An exposed tryptophan, set in a helix among charged and polar neighbours, is the landmark of this site on 7,8-dihydroneopterin aldolase from Gammaproteobacteria. The binder is a 73-residue miniprotein that faces it with its second and third helices. All structures and binding effects here are predicted by computer, and none is measured in a laboratory.

Target sequence: MDKVFIRGLKVDAVIGVYDWEKQVRQPLVFDLEMAWDIRMAAATDDLAHALNYQAVTEYIEQFVREQNFQLLESLIQRLADALLQEFAMPWIRIQVEKPAVVPQARAVGLSIERGERPPGDH

Starting binder sequence: GLSREEKLEIVLEMGGISREEYQRYRPIIDIFVSVIEREQLARLGEGATFADVVEEQKDDFMKALRYQMKLDQ

Structure prediction before any mutation:
């Protein structure tokens, strides 16, 4: 199945359990792969048949900025569900990372898959 | 024990926060001091000092604060 991807999408988010974390924004970086059959868009050269990755980007930014999550797990789960529904894509893989809380690492993060993986994909 | 002002001074010194930066970000920094006070109180039986708890949390706090400062420039 064809995929549209977005890599390195940086979004400022309020995230964490401490009161001070609720007063600041932290940089989250998203990588996305979204299943989308591109054949109709290619045949027609018409945006109406494409997965609009600019619209996806704007949706993610708004979703993250409008909500305060304590856990990355909650954020990424709900974001994946929202994207599948809003854009009617059959499958998504999302990776999110934030600056590491441990001094030995640059970042910590999660990678999840949601939706129905098309036959023949790995 | 330490006064609230002494606790603030410890946070500013350990975080490398200037007085100008403190004035601009007072609500955020004052909340952090209060978080550390609560954490130290919860750990009185362990002998943790205020500075001990600041050291444990300051790196995460300062990363977030400095990022917010960058956004505000």
């Amino acid at each position: 199945m064809d995929k549209v991807f977005i890599r390195g999408l940086k979004v400022d988010a309020v995230i964490g359990v401490y009161d001070w974390e609720k007063q600041v924004r932290q940089p989250l970086v998203f990588d996305l792969e979204m299943a989308w059959d591109i054949r109709m868009a290619a045949a027609t050269d018409d945006l109406a048949h494409a997965l609009n990755y600019q619209a996806v980007t704007e949706y993610i930014e708004q979703f993250v900025r409008e909500q305060n999550f304590q856990l990355l797990e909650s954020l990424i789960q709900r974001l994946a569900d929202a994207l599948l529904q809003e854009f009617a894509m059959p499958w998504i893989r999302i990776q999110v990372e934030k600056p590491a809380v441990v001094p030995q690492a640059r970042a910590v993060g999660l990678s999840i898959e949601r939706g129905e993986r098309p036959p023949g994909d790995h | 024990g330490l006064s609230r002002e002494e606790k603030l001074e410890i946070v500013l010194e350990m975080g490398g926060i200037s007085r100008e930066e403190y004035q601009r970000y007072r609500p955020i920094i004052d909340i952090f001091v209060s978080v550390i006070e609560r954490e130290q109180l919860a750990r009185l039986g362990e002998g943790a000092t205020f500075a001990d708890v600041v050291e444990e949390q300051k790196d995460d706090f300062m990363k977030a604060l400095r990022y917010q400062m960058k956004l505000d420039q």

That tryptophan is the target's W20. Each round makes one substitution in the working design, meaning the best binder so far, and compares the variant with it.

## Round 1: A64Q

Binder A64, on helix 3, sits against target W20, V24 and Q26. If you try A64Q, what do you anticipate for binding?

A predicted decline. The variant has no dependable placement on the target, so A64 stays. Glutamine probably needs more room than this spot offers.

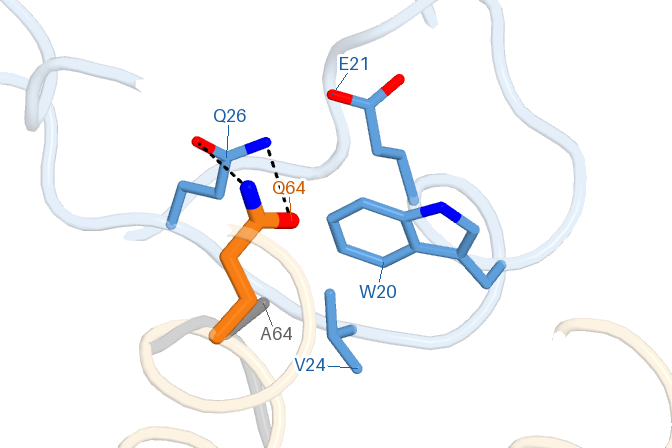
A64Q, with the old side chain in gray, the new one in orange, and target W20, E21, V24 and Q26 in blue. These views use one predicted model apiece and draw its polar contacts as dashes; only those that persist from model to model count as bonds in the text.

## Round 2: L71Y

Near the binder's end, L71 of helix 3 rests on target D12 and R25. Is the L71Y variant predicted to bind more strongly?

No, it appears to bind more weakly, and its position becomes uncertain. A rigid ring may fit these side chains less easily than leucine, which is kept.

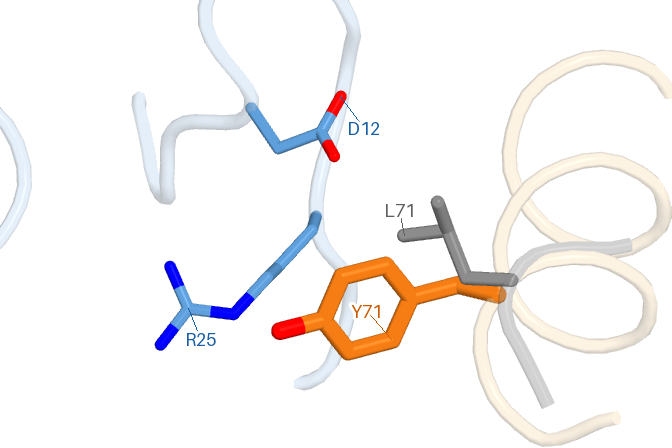
L71Y beside target D12 and R25.

## Round 3: Y67H

Binder Y67, on helix 3, touches target K10, D12, R25, Q26 and P27, and hydrogen-bonds to D12. True or false: Y67H would boost predicted affinity.

False; computed affinity goes down. No clear binding mode emerges, and Y67 stays. The shorter histidine may be unable to cover the same surface while reaching target D12.

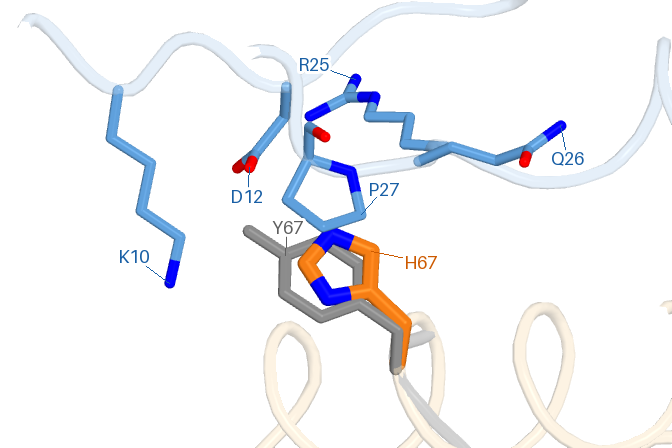
Y67H laid onto the working design's pose, with target K10, D12, R25, Q26 and P27.

## Round 4: Q68R

Binder Q68, also on helix 3, hydrogen-bonds to the backbone of target R25. What would you expect from Q68R?

A decline in modelled binding, with no trustworthy arrangement of the two chains. Arginine may disrupt the backbone bond while bringing positive charge near the target's own arginine. Q68 remains.

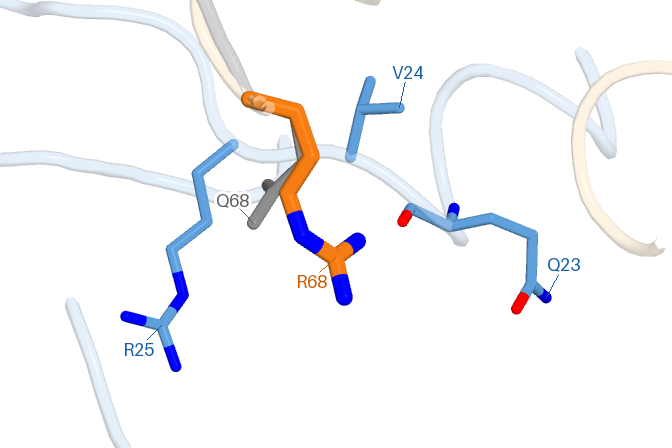
Q68R laid onto the working design's pose, with target Q23, V24 and R25.

## Round 5: I28F

On binder helix 2, I28 makes a hydrophobic contact with target V24. Is I28F predicted to strengthen binding?

No, the prediction is weaker binding, and the docking is unreliable. Phenylalanine is also hydrophobic, so its size or shape is the likelier problem. I28 stays.

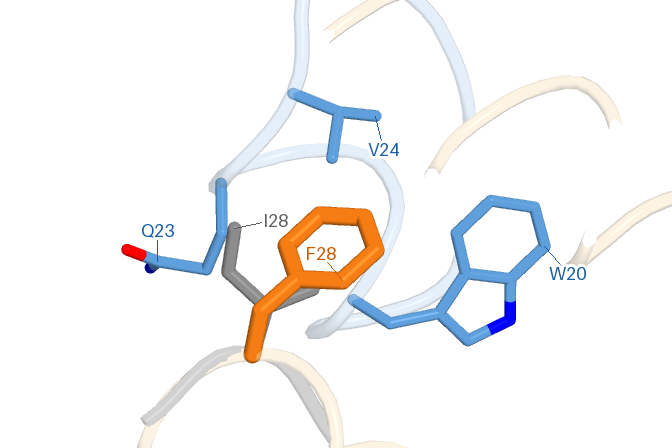
I28F laid onto the working design's pose, with target W20, Q23 and V24.

## Round 6: I31H

Binder I31, on helix 2, lies against target D19, W20 and Q23. True or false: I31H would raise computed affinity.

False; predicted affinity falls, and the substitution is dropped. The model cannot place the variant with confidence. A polar ring may be hard to accommodate so close to the target's helix.

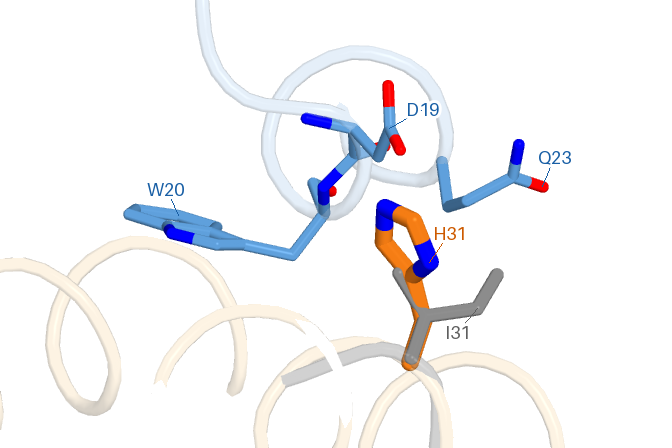
I31H overlaid on the working design's pose, with target D19, W20 and Q23.

## Round 7: I28Y

Binder I28 leans on target V24. If you try I28Y, which adds a ring and a hydroxyl, what do you anticipate?

A predicted decline, so isoleucine remains. As with phenylalanine, the bound arrangement is uncertain, which suggests that aromatic bulk fits poorly here.

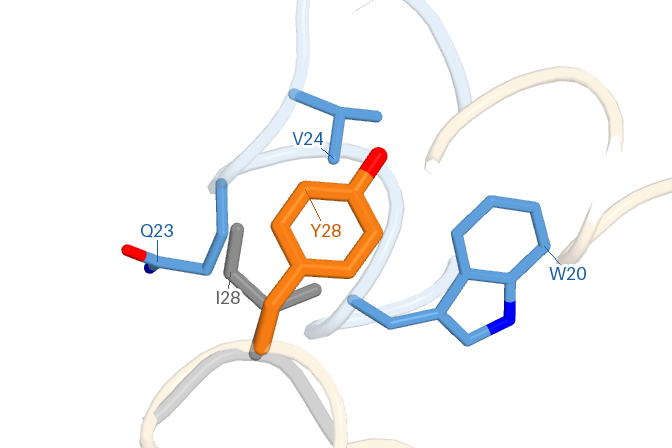
I28Y overlaid on the working design's pose, with target W20, Q23 and V24.

## Round 8: F61I

Binder F61, on helix 3, meets target W20. Is the F61I variant expected to bind more tightly?

No, it is expected to bind more weakly, and it finds no convincing position. Isoleucine probably lacks the reach and flat face that phenylalanine offers the tryptophan. F61 is kept.

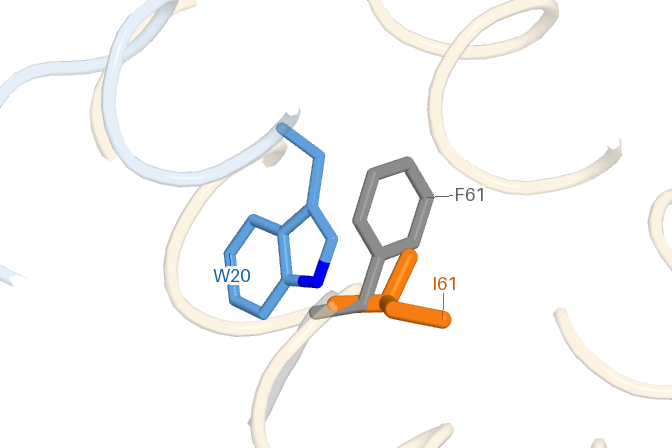
F61I laid onto the working design's pose, with target W20.

## Round 9: F61W

F61W enlarges the binder ring that touches target W20. True or false: this would boost predicted affinity.

False; modelled affinity drops, with no reliable complex to inspect. Both a smaller and a larger residue fare worse, so the space seems matched to phenylalanine, which stays.

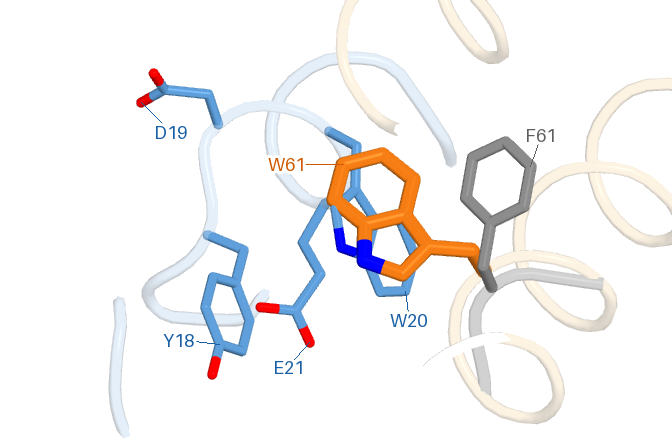
F61W overlaid on the working design's pose, with target Y18, D19, W20 and E21.

## Round 10: F32M

Binder F32 contacts target W20 from helix 2. What outcome would you anticipate for F32M?

A decline in predicted binding, leaving the working design unchanged. The variant's placement is doubtful. Flexible methionine may make a poorer wall beside the tryptophan than a rigid ring does.

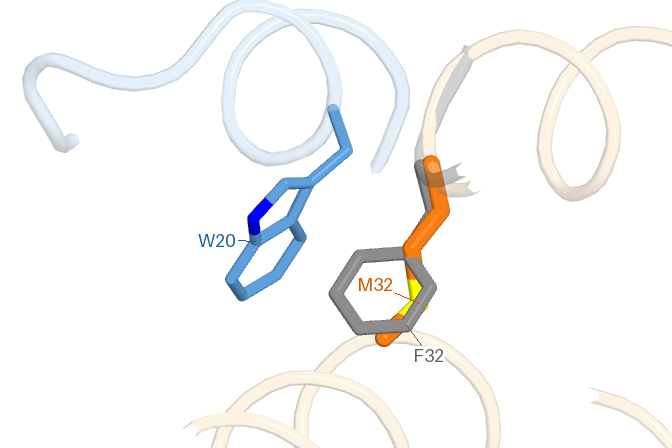
F32M laid onto the working design's pose, with target W20.

## Round 11: Y67K

Y67K puts a positive charge where the binder's tyrosine hydrogen-bonds to target D12 and touches target K10 and R25 through P27. Is stronger binding predicted?

No, computed binding is weaker, and no settled orientation emerges. Lysine could in principle pair with the aspartate, but this result and Y67H suggest that the tyrosine's ring and hydroxyl are hard to replace. Y67 remains.

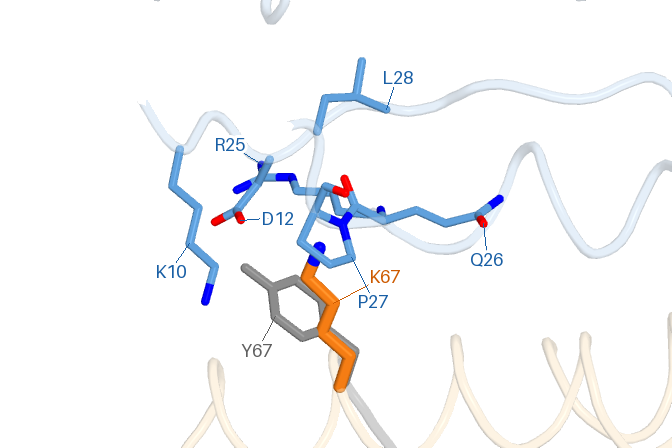
Y67K overlaid on the working design's pose, with target K10, D12, R25, Q26, P27 and L28.

## Round 12: I31A

I31A trims the binder side chain facing target D19, W20 and Q23 to a methyl group. True or false: this would boost predicted affinity.

True, predicted affinity rises by a large margin, and this variant becomes the working design. Binder A31 still touches target D19 and W20, while binder I28 picks up target Q23. The gain comes even though binder R38 loses its salt bridge to target D19 and binder D60 loses contact with target W20.

Together with I31H, this suggests that space is tight and that a small residue lets helix 2 seat better.

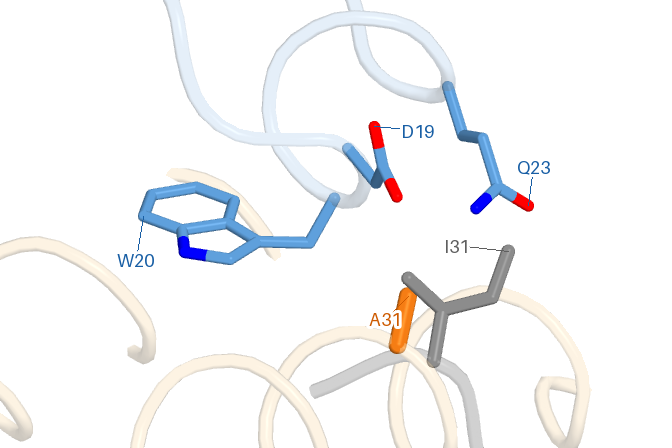
I31A beside target D19, W20 and Q23.

## Round 13: D60Y

Binder D60, on helix 3, now touches target V101 and lies near the similarly charged target E21. If you try D60Y, what do you anticipate?

A predicted improvement, and D60Y joins I31A in the working design. The tyrosine lies against target W20, E21, Q26, A100 and V101, and hydrogen-bonds to E21, Q26 and K98. The benefit probably combines relief of charge repulsion with broader packing and new polar bonds.

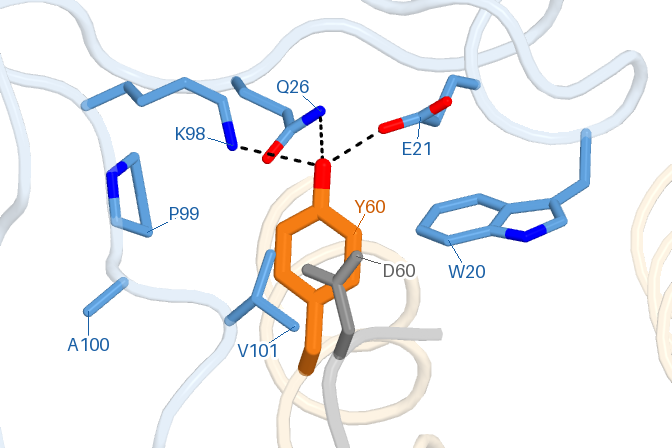
D60Y among target W20, E21, Q26, K98, P99, A100 and V101.

## Round 14: V35T

Binder V35, on helix 2, rests on target Y18 and W20. Is the V35T variant predicted to bind more strongly?

No, it appears comparable, so valine stays. Threonine keeps both contacts, likely because it has nearly the same branched shape.

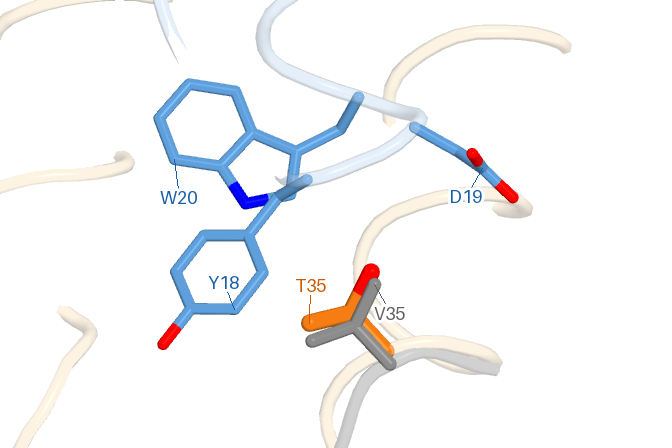
V35T beside target Y18, D19 and W20.

## Round 15: R38K

Binder R38, on helix 2, has no lasting contact with the target in the working design. True or false: R38K would raise modelled affinity.

False; predicted affinity stays about level, and R38 is kept. Lysine also finds no stable partner, and binder L71 loses contact with target R25. Exchanging one unengaged positive residue for another seems to matter little.

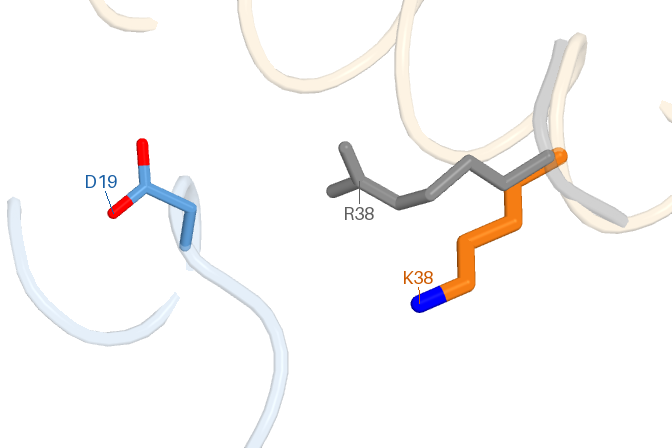
R38K shown with target D19.

## Round 16: I28M

Binder I28 now touches target Q23 and V24. What would you expect from I28M?

A decline in predicted binding, so I28 stays. Methionine touches target W20 and V24 and makes a backbone hydrogen bond to target Q23, while binder Y60 gains target P99. These contacts do not explain the decline. Since both aromatic replacements also fare worse, isoleucine's compact, branched shape may matter.

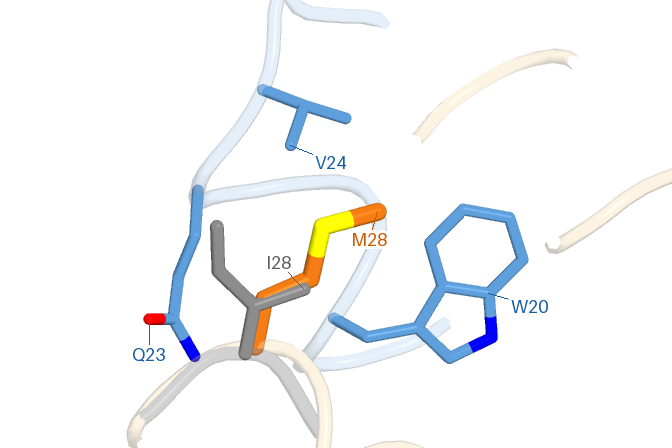
I28M beside target W20, Q23 and V24.

## What this target wants

The best design overall carries I31A/D60Y and is predicted to bind far better than the start, with a confidently modelled interface.

Final binder sequence: GLSREEKLEIVLEMGGISREEYQRYRPIIDAFVSVIEREQLARLGEGATFADVVEEQKDYFMKALRYQMKLDQ

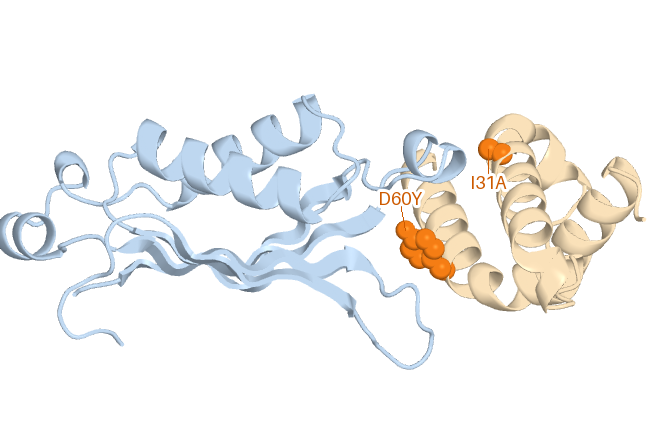
The whole final complex, with the target pale blue, the binder pale orange and the I31A/D60Y side chains as orange spheres.

The predictions favor a snug enclosure for target W20, built from binder positions 31, 32, 35, 60, 61 and 64. They prefer small alanines at 31 and 64 and phenylalanine rings at 32 and 61, while 35 accepts valine or threonine. At 60 they favor tyrosine, which both packs and hydrogen-bonds, over a negative charge beside target E21.

Around that core, they favor binder I28 against target Q23 and V24, binder Y67 bonded to target D12, binder Q68 bonded to the backbone of target R25, and binder L71 on target D12 and R25. Binder E39 also hydrogen-bonds to target Y18 in the final model, though no round tests it. Arginine and lysine serve about equally at binder position 38.

The predictions argue against rings at binder positions 28, 31 and 71, methionine at 28 or 32, longer side chains at 64 or 68, resizing F61, and trading Y67 for histidine or lysine. Most of these warnings come from the starting design, whose fit may be more easily upset than the final one.